# Reading a Nanobody Interface, One Swap at a Time

The target is an anti-sigma factor antagonist from an Ignavibacteriales bacterium; the sequence shown may be one domain of it.

Target sequence: MHSDLLFDLEEFMTDVVDGIPTLTINIKYPSFKDINEFKNSLNNILCDYNKIIIDFSNCDFIDSVILGAVVIAHKQLQKQGGGILTITSPGKMRFLFGQTGIDRVIMNYDTKAEALESIRV

Starting nanobody, numbered sequentially along the chain: EVQLLESGGGLVQPGGSLRLSCAASGRISNNYLLAWFRQAPGKERELVSEIVGDIPLYYADSVKGRFTISRDNSKNTLYLQMNSLKPEDTAVYYCNAFRVVGGRPSDYWGQGTLVTVSS

Folding the sequences together gives this model.
């Protein structure tokens, strides 16, 4: 049986741990239809932060429109001494990041704890 | 630079088939995320299917089992085989190619090809 939590999750959730915001994407297939809300959520966080974790671990894949927005935002944050870190599950998302070259530009981690630890160092 | 040109659209009866092609002018390697999007009149553009390398990653629920995405690297071409077409499949279909080079997104779109499914 499905958990009621799966039907109650907000599509874009934000929390802050150790002063580092995480944007969690609770959409299985984020795509062109989600770009405006994704950008709005991201920009709201970036008003106050120059480092952010984007957690894609609940996503099976994403399209080029979302990926492009992430890369552009990362480049802007790097000009401010910050950047984006990502979390993905093994499988299609990890394969996608590797094949498109994103993982050579934006660091990718298995867990939030690993991403946070990379910032402390 | 990559330029994309879609072809194969047209008028077809419900239940019919079409094969869309997207020819690329520049080299498309296995490191591109390739996709078909569509936009019906009065609706937002939506993702239909996408492929990386030779591995399809996604089909919209409305087209699963009827549409097949594929590519031919030797012809530098992306395909969409559309079977059992329905009036709801009527849309302009767009080809898309994406990758990251030098920390910058390279995101290319075709001009689109119209598919009309009507009796």
């Amino acid at each position: 049986m499905h958990s009621d939590l799966l039907f109650d999750l907000e599509e874009f959730m934000t929390d802050v741990v150790d002063g580092i915001p995480t944007l969690t994407i609770n959409i299985k297939y984020p795509s062109f239809k989600d770009i405006n809300e994704f950008k709005n959520s991201l920009n709201n966080i970036l008003c106050d932060y120059n480092k952010i974790i984007i957690d894609f671990s609940n996503c099976d894949f994403i399209d080029s429109v979302i990926l492009g927005a992430v890369v552009i935002a990362h480049k802007q944050l790097q000009k401010q001494g910050g950047g984006i870190l990502t979390i993905t599950s093994p499988g299609k998302m990890r394969f996608l990041f590797g094949q498109t070259g994103i993982d050579r530009v934006i660091m990718n981690y298995d867990t939030k704890a690993e991403a946070l630890e990379s910032i402390r160092v | 630079e990559v330029q994309l040109l879609e072809s194969g659209g047209g008028l077809v009866q419900p239940g019919g088939s079409l094969r869309l092609s997207c020819a690329a002018s520049g080299r498309i390697s296995n490191n591109y995320l390739l996709a078909w999007f569509r936009q019906a009149p009065g609706k937002e553009r939506e993702l239909v299917s996408e492929i990386v390398g030779d591995i399809p990653l996604y089909y919209a629920d409305s087209v699963k089992g009827r549409f097949t995405i594929s590519r031919d690297n030797s012809k530098n071409t992306l395909y969409l085989q559309m079977n059992s077409l329905k009036p709801e499949d009527t849309a302009v279909y767009y080809c898309n190619a994406f990758r990251v080079v030098g920390g910058r997104p390279s995101d290319y779109w075709g001009q689109g090809t119209l598919v009309t499914v009507s009796s």

The structures and binding outcomes described here are all computed predictions, not laboratory measurements.

## 1. p.Val52Tyr

Q: What happens when the valine at position 52, in the binder's CDR2, becomes tyrosine?

A: Predicted affinity is far lower, so the parent sequence stays as it is. There, Val52 nestles against Phe95 and Gln99 on a target helix. With Tyr52 the model settles on no trustworthy placement, so there are no new contacts to read. Tyrosine is much larger than valine and adds a polar hydroxyl, and either change may be unwelcome here.

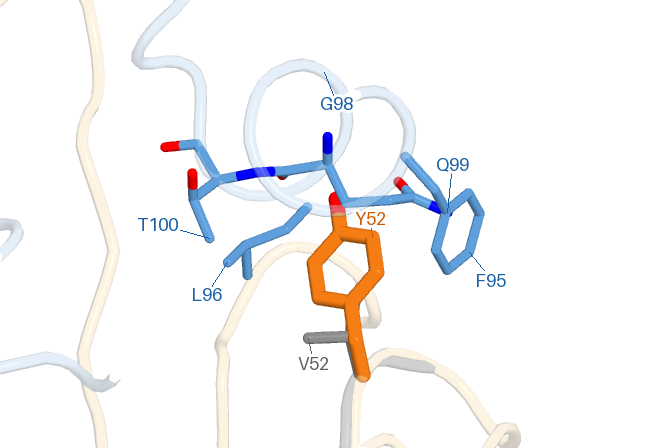
p.Val52Tyr laid onto the earlier design's pose, with the old side chain in gray, the new one in orange and target residues including Phe95, Leu96 and Gln99 in blue. These views use one predicted model apiece and draw its polar contacts as dashes; the discussion ignores those that don't recur across predictions.

## 2. p.Val52Thr

Q: What if the same CDR2 position takes threonine, which is close to valine in size?

A: This swap is also predicted to weaken binding greatly, and it is not kept. Again the model gives no dependable placement to replace Val52's contacts with the target's Phe95 and Gln99. Because threonine is about as big as valine, bulk alone is unlikely to explain both results at this position. The added polarity that threonine and tyrosine share is a plausible factor.

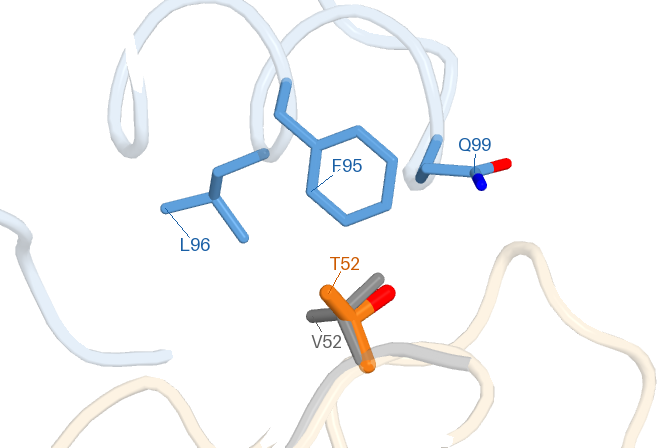
p.Val52Thr laid onto the earlier design's pose, near target residues Phe95, Leu96 and Gln99.

## 3. p.Leu57Val

Q: How does the binder fare when Leu57, also in CDR2, is trimmed to valine?

A: The swap is computed to be strongly unfavorable, and the parent sequence is unchanged. In the parent, Leu57 lies against the target's Lys92 and Leu96, and its backbone hydrogen-bonds to Lys92. The model finds no reliable placement for the variant. Both side chains are nonpolar, so the likeliest loss is reach: valine is shorter and may fill this spot less well.

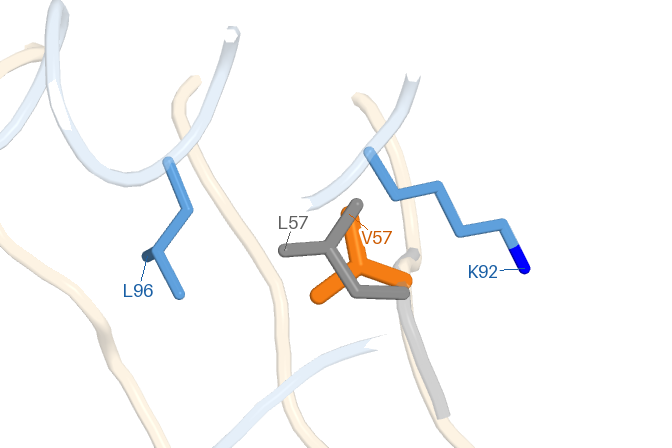
p.Leu57Val laid onto the earlier design's pose, with target residues Lys92 and Leu96.

## 4. p.Arg99Ser

Q: What does replacing Arg99, in CDR3, with serine do?

A: Predicted binding is improved, and Ser99 joins the parent sequence. Arg99 has only a marginal contact with the target's Thr100, and Ser99 has no lasting one, so the benefit does not come from a new contact at this position. Elsewhere, the binder's Asn31 side chain gains a hydrogen bond to the backbone of target Gln99. Leu57 trades Lys92 for Phe95, while Val100 loses a backbone hydrogen bond with Thr100. Perhaps removing a long, charged side chain that does little lets its neighbors settle better.

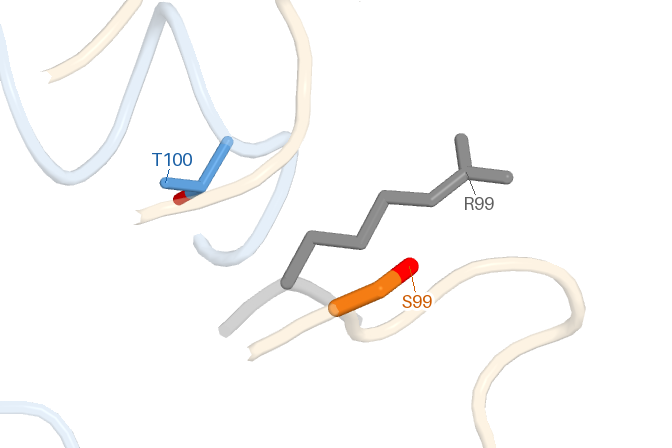
p.Arg99Ser beside target residue Thr100.

## 5. p.Phe98Tyr

Q: Can Phe98, in CDR3, carry the extra hydroxyl of tyrosine?

A: It is expected to hurt badly, and the parent sequence holds. Phe98 sits against Ser64, Leu67 and Gly68 on a target helix. No confident placement emerges for Tyr98. The two side chains differ only by that hydroxyl, so the likely problem is a polar group added to a largely nonpolar contact.

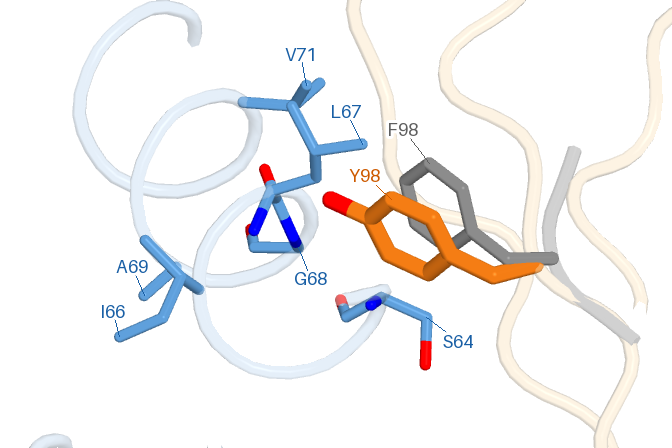
p.Phe98Tyr laid onto the earlier design's pose, near target residues Ser64, Leu67, Gly68 and Val71.

## 6. p.Glu50Gln + p.Pro105Lys

Q: What follows from changing Glu50, in CDR2, to glutamine and Pro105, in CDR3, to lysine together?

A: Predicted binding is much reduced, and neither swap is carried forward. In the parent, Glu50 touches the target's Phe61 and Pro105 rests on Val71. The model cannot place the double variant with confidence. One swap removes a negative charge, and the other puts a positive charge beside a nonpolar valine. The second looks the harder to accommodate, but this round cannot separate them.

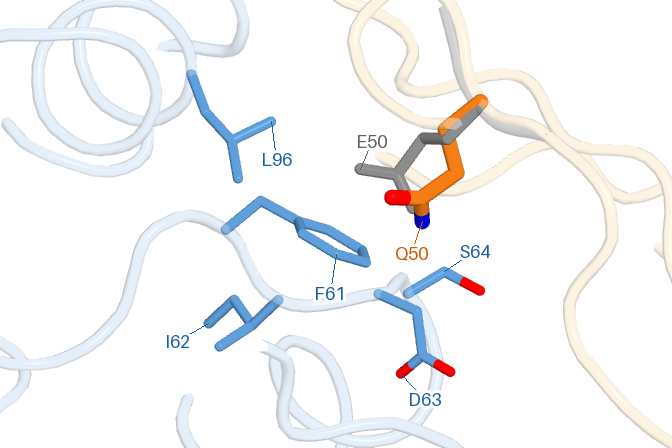
The p.Glu50Gln swap laid onto the earlier design's pose, near target residues Phe61, Asp63 and Ser64.

## 7. p.Asn96Phe

Q: What if Asn96, in CDR3, becomes phenylalanine?

A: Predicted affinity drops sharply, and the parent sequence remains. Asn96 hydrogen-bonds to the target's Ser64. The model has no trustworthy placement for Phe96. Phenylalanine's side chain cannot form a conventional hydrogen bond of this kind, so losing that polar partnership is a reasonable explanation.

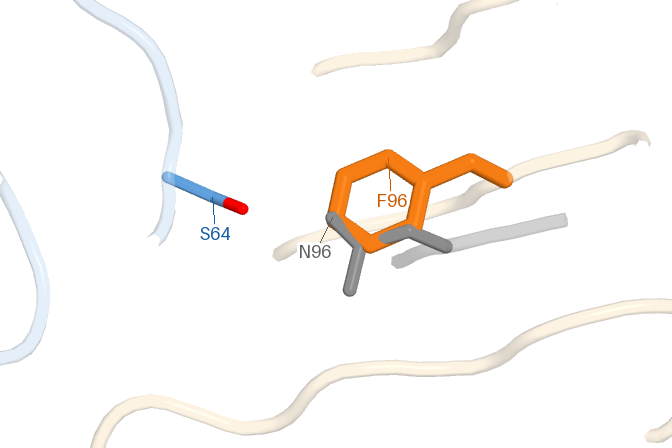
p.Asn96Phe near target residue Ser64.

## 8. p.Ser99Arg + p.Gly102Asn

Q: What happens when arginine returns to position 99 while Gly102, also in CDR3, becomes asparagine?

A: The pair is predicted to weaken binding by a wide margin, and it is dropped. Arg99 regains only its faint contact with the target's Thr100, and Asn102, like Gly102 before it, has no steady contact. Losses appear elsewhere: Asn31's hydrogen bond to the backbone of Gln99, Leu57's contact with Phe95 and Val100's contact with Val71. The result agrees with round 4's preference for serine over arginine, but Asn102's share is unknown.

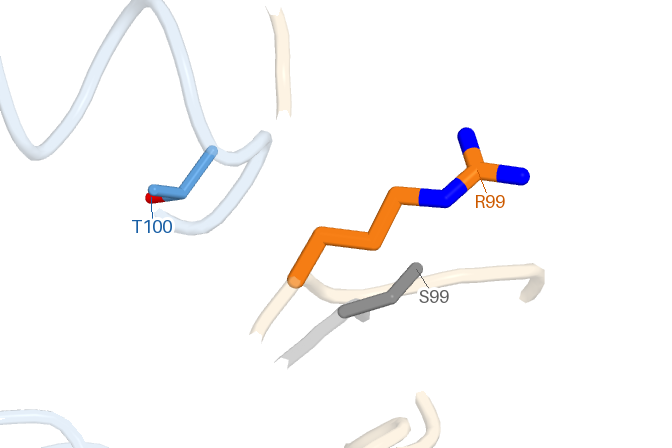
The p.Ser99Arg swap beside target residue Thr100.

## 9. p.Val100Thr

Q: Does threonine work in place of Val100, in CDR3?

A: No: the swap is computed to be highly unfavorable, and the parent sequence stands. Val100 rests among the target's Val71, Ile102 and Val105. With threonine the whole binder is placed differently, and Thr100 now meets Phe61, Phe95 and Leu96. The sizes are similar, so the added polarity may be what suits this nonpolar setting poorly.

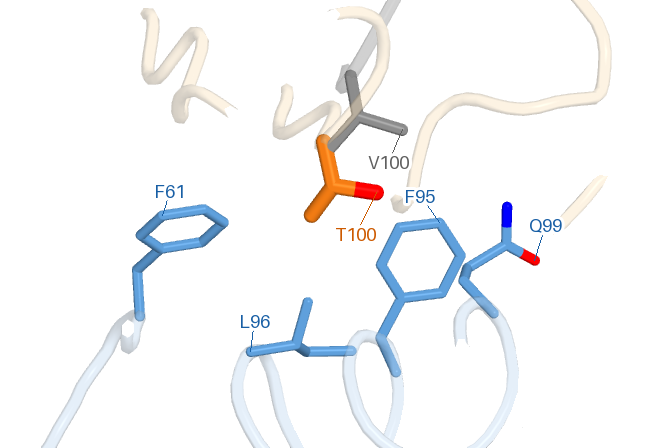
p.Val100Thr with the old binder laid onto the new pose, near target residues Phe61, Phe95, Leu96 and Gln99.

## 10. p.Val100Tyr

Q: And if position 100 takes the larger, aromatic tyrosine?

A: Predicted binding is again greatly reduced, and valine stays. Yet Tyr100 keeps all three of valine's target neighbors, Val71, Ile102 and Val105, and the binder's Trp109 even gains contact with the target's Phe32. The contacts therefore do not explain the drop. Tyrosine does share a polar hydroxyl with threonine, which may matter in this nonpolar spot.

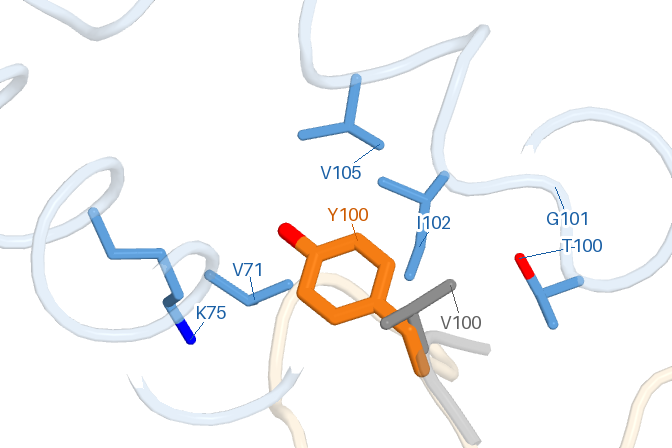
p.Val100Tyr near target residues Val71, Ile102 and Val105.

## 11. p.Val52Tyr + p.Tyr58Asn

Q: What if Tyr52 is tried again in CDR2, now with Tyr58 changed to asparagine?

A: The combination is expected to hurt severely, and it is not adopted. In the parent, Val52 meets the target's Phe95 and Gln99, while Tyr58 lies against Tyr29 and Phe61. The model offers no reliable placement for either new residue. Tyr52 alone does just as poorly in round 1, so Asn58 cannot be judged here, although it does remove an aromatic ring that faces two others.

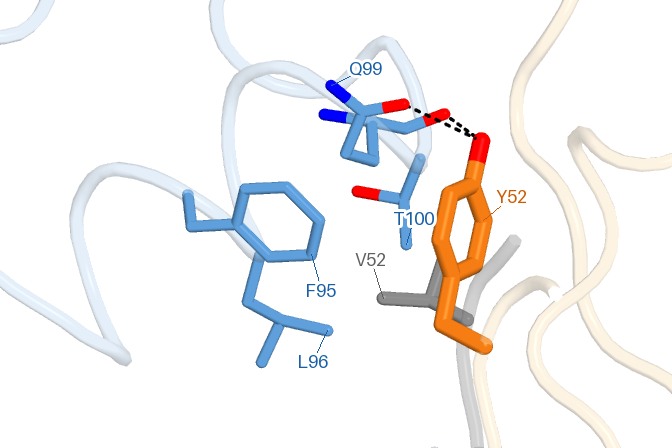
The p.Val52Tyr swap near target residues Phe95, Leu96, Gln99 and Thr100.

## 12. p.Val52Pro + p.Leu57Lys

Q: How do proline at 52 and lysine at 57 perform together in CDR2?

A: Predicted affinity is far lower, and the parent sequence is kept. The binder shifts to a different placement. Pro52 still meets the target's Phe95 but loses Gln99. Lys57 holds no steady contact, giving up Phe95, Leu96 and the backbone hydrogen bond to Lys92. A positive charge brought near the target's own Lys92 is a likely handicap, though Pro52 may contribute too.

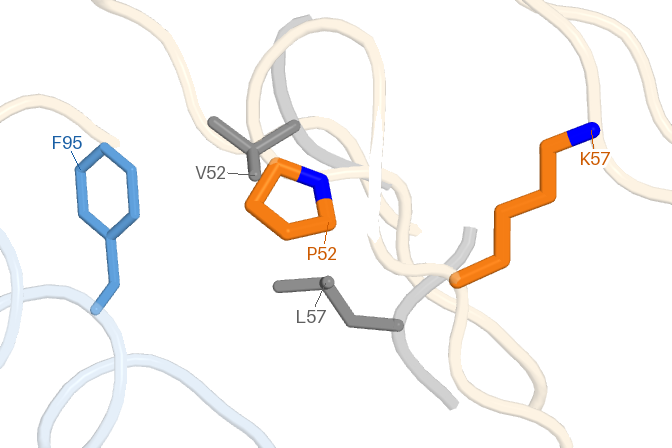
p.Val52Pro + p.Leu57Lys with the old binder laid onto the new pose, near target residue Phe95.

## 13. p.Tyr58His

Q: What does histidine do at position 58, in CDR2?

A: This swap is predicted to strengthen binding, and His58 enters the parent sequence. Its contacts are the same as tyrosine's: the target's Tyr29 and Phe61. Histidine keeps an aromatic ring there, which may be why those contacts survive, but nothing in them accounts for the gain.

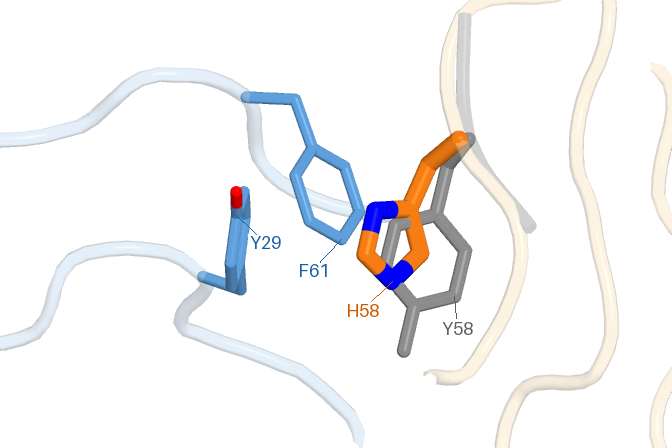
p.Tyr58His near target residues Tyr29 and Phe61.

## 14. p.Arg104Ser + p.Asp107Leu

Q: What happens when two charged CDR3 residues change together, Arg104 to serine and Asp107 to leucine?

A: The pair is computed to be favorable, and both swaps are carried forward. Position 104 has no steady target contact before or after. At 107, aspartate's glancing touch on the target's Ser64 becomes a firmer contact with leucine. Nearby, Glu50 gains Asp63, Phe98 gains Ile102 and Pro105 gains Ile72. Leucine's larger nonpolar surface may help, but the two swaps are never tested apart.

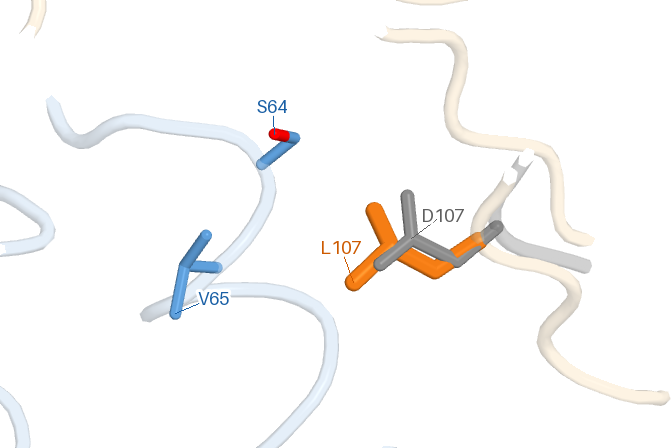
The p.Asp107Leu swap near target residues Ser64 and Val65.

## 15. p.Leu33Asn

Q: Can Leu33, in CDR1, give way to polar asparagine?

A: Predicted binding is reduced, clearly but less drastically than in many other rounds, and leucine stays. Leu33 lies against the target's Ser64 and Leu96, whereas Asn33 meets Thr100 instead. Leu57 picks up Phe61 and Lys92, but Glu50 loses Asp63. Giving up a nonpolar contact with Leu96 is a plausible cost.

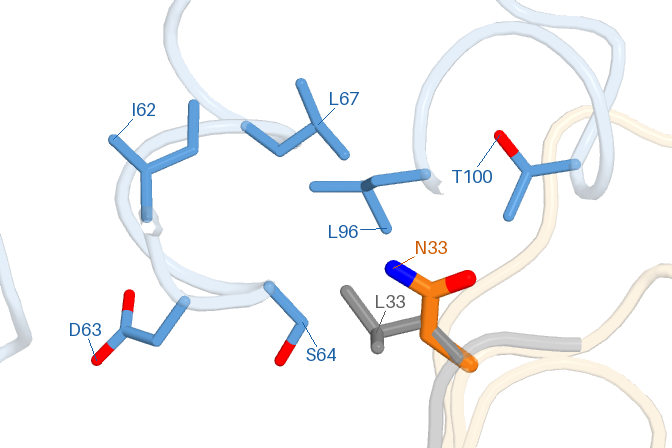
p.Leu33Asn near target residues Ser64, Leu96 and Thr100.

## 16. p.Asn96Phe

Q: Does phenylalanine at CDR3 position 96 fare differently in the updated parent sequence?

A: It is still predicted to weaken binding heavily, and asparagine remains. This time Phe96 can be seen resting against the target's Ser64, but the hydrogen bond is gone. Val52 swaps Phe95 for Thr100, and Phe37 and Glu50 both lose Asp63. Leu57 gains Phe61 and Leu107 gains Ile72, without rescuing the result. As in round 7, the missing hydrogen bond is the likeliest reason.

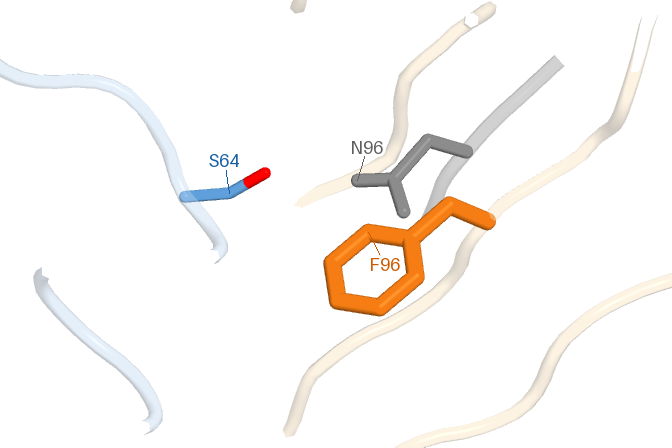
p.Asn96Phe near target residue Ser64.

## The best design

The best design is the parent sequence after round 14, carrying p.Tyr58His, p.Arg99Ser, p.Arg104Ser and p.Asp107Leu. Its predicted binding is far better than the starting design's.

Final sequence: EVQLLESGGGLVQPGGSLRLSCAASGRISNNYLLAWFRQAPGKERELVSEIVGDIPLHYADSVKGRFTISRDNSKNTLYLQMNSLKPEDTAVYYCNAFSVVGGSPSLYWGQGTLVTVSS

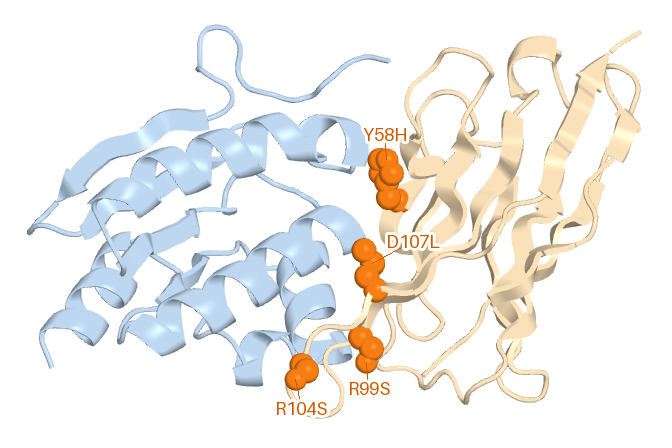
The whole final complex, with the target in pale blue, the binder in pale orange and the side chains that differ from the start as orange spheres.

## What this target wants from a binder

The predictions favor compact or flat nonpolar side chains at the center of the interface. Binder position 52 wants valine, near the target's Phe95 and Gln99, and position 100 wants valine, among Val71, Ile102 and Val105. Tyrosine and threonine both fail at each. Position 98 wants phenylalanine without a hydroxyl, position 57 prefers leucine to the shorter valine, and position 33 prefers leucine to asparagine.

Polarity pays where it has a partner: Asn96 hydrogen-bonds to the target's Ser64, and phenylalanine fails there twice. At 58, an aromatic ring suits the target's Tyr29 and Phe61, with histidine predicted to beat tyrosine for reasons the contacts do not show.

In CDR3, serine is favored over arginine at 99. Serine at 104 and leucine at 107 help as a pair, with credit unassigned. The predictions advise against polar additions at 52, 98 and 100, and against bulky charged side chains that find no partner. Lysine at 57 or 105, glutamine at 50, proline at 52 and asparagine at 58 or 102 appear only in losing combinations, so the case against each alone remains open.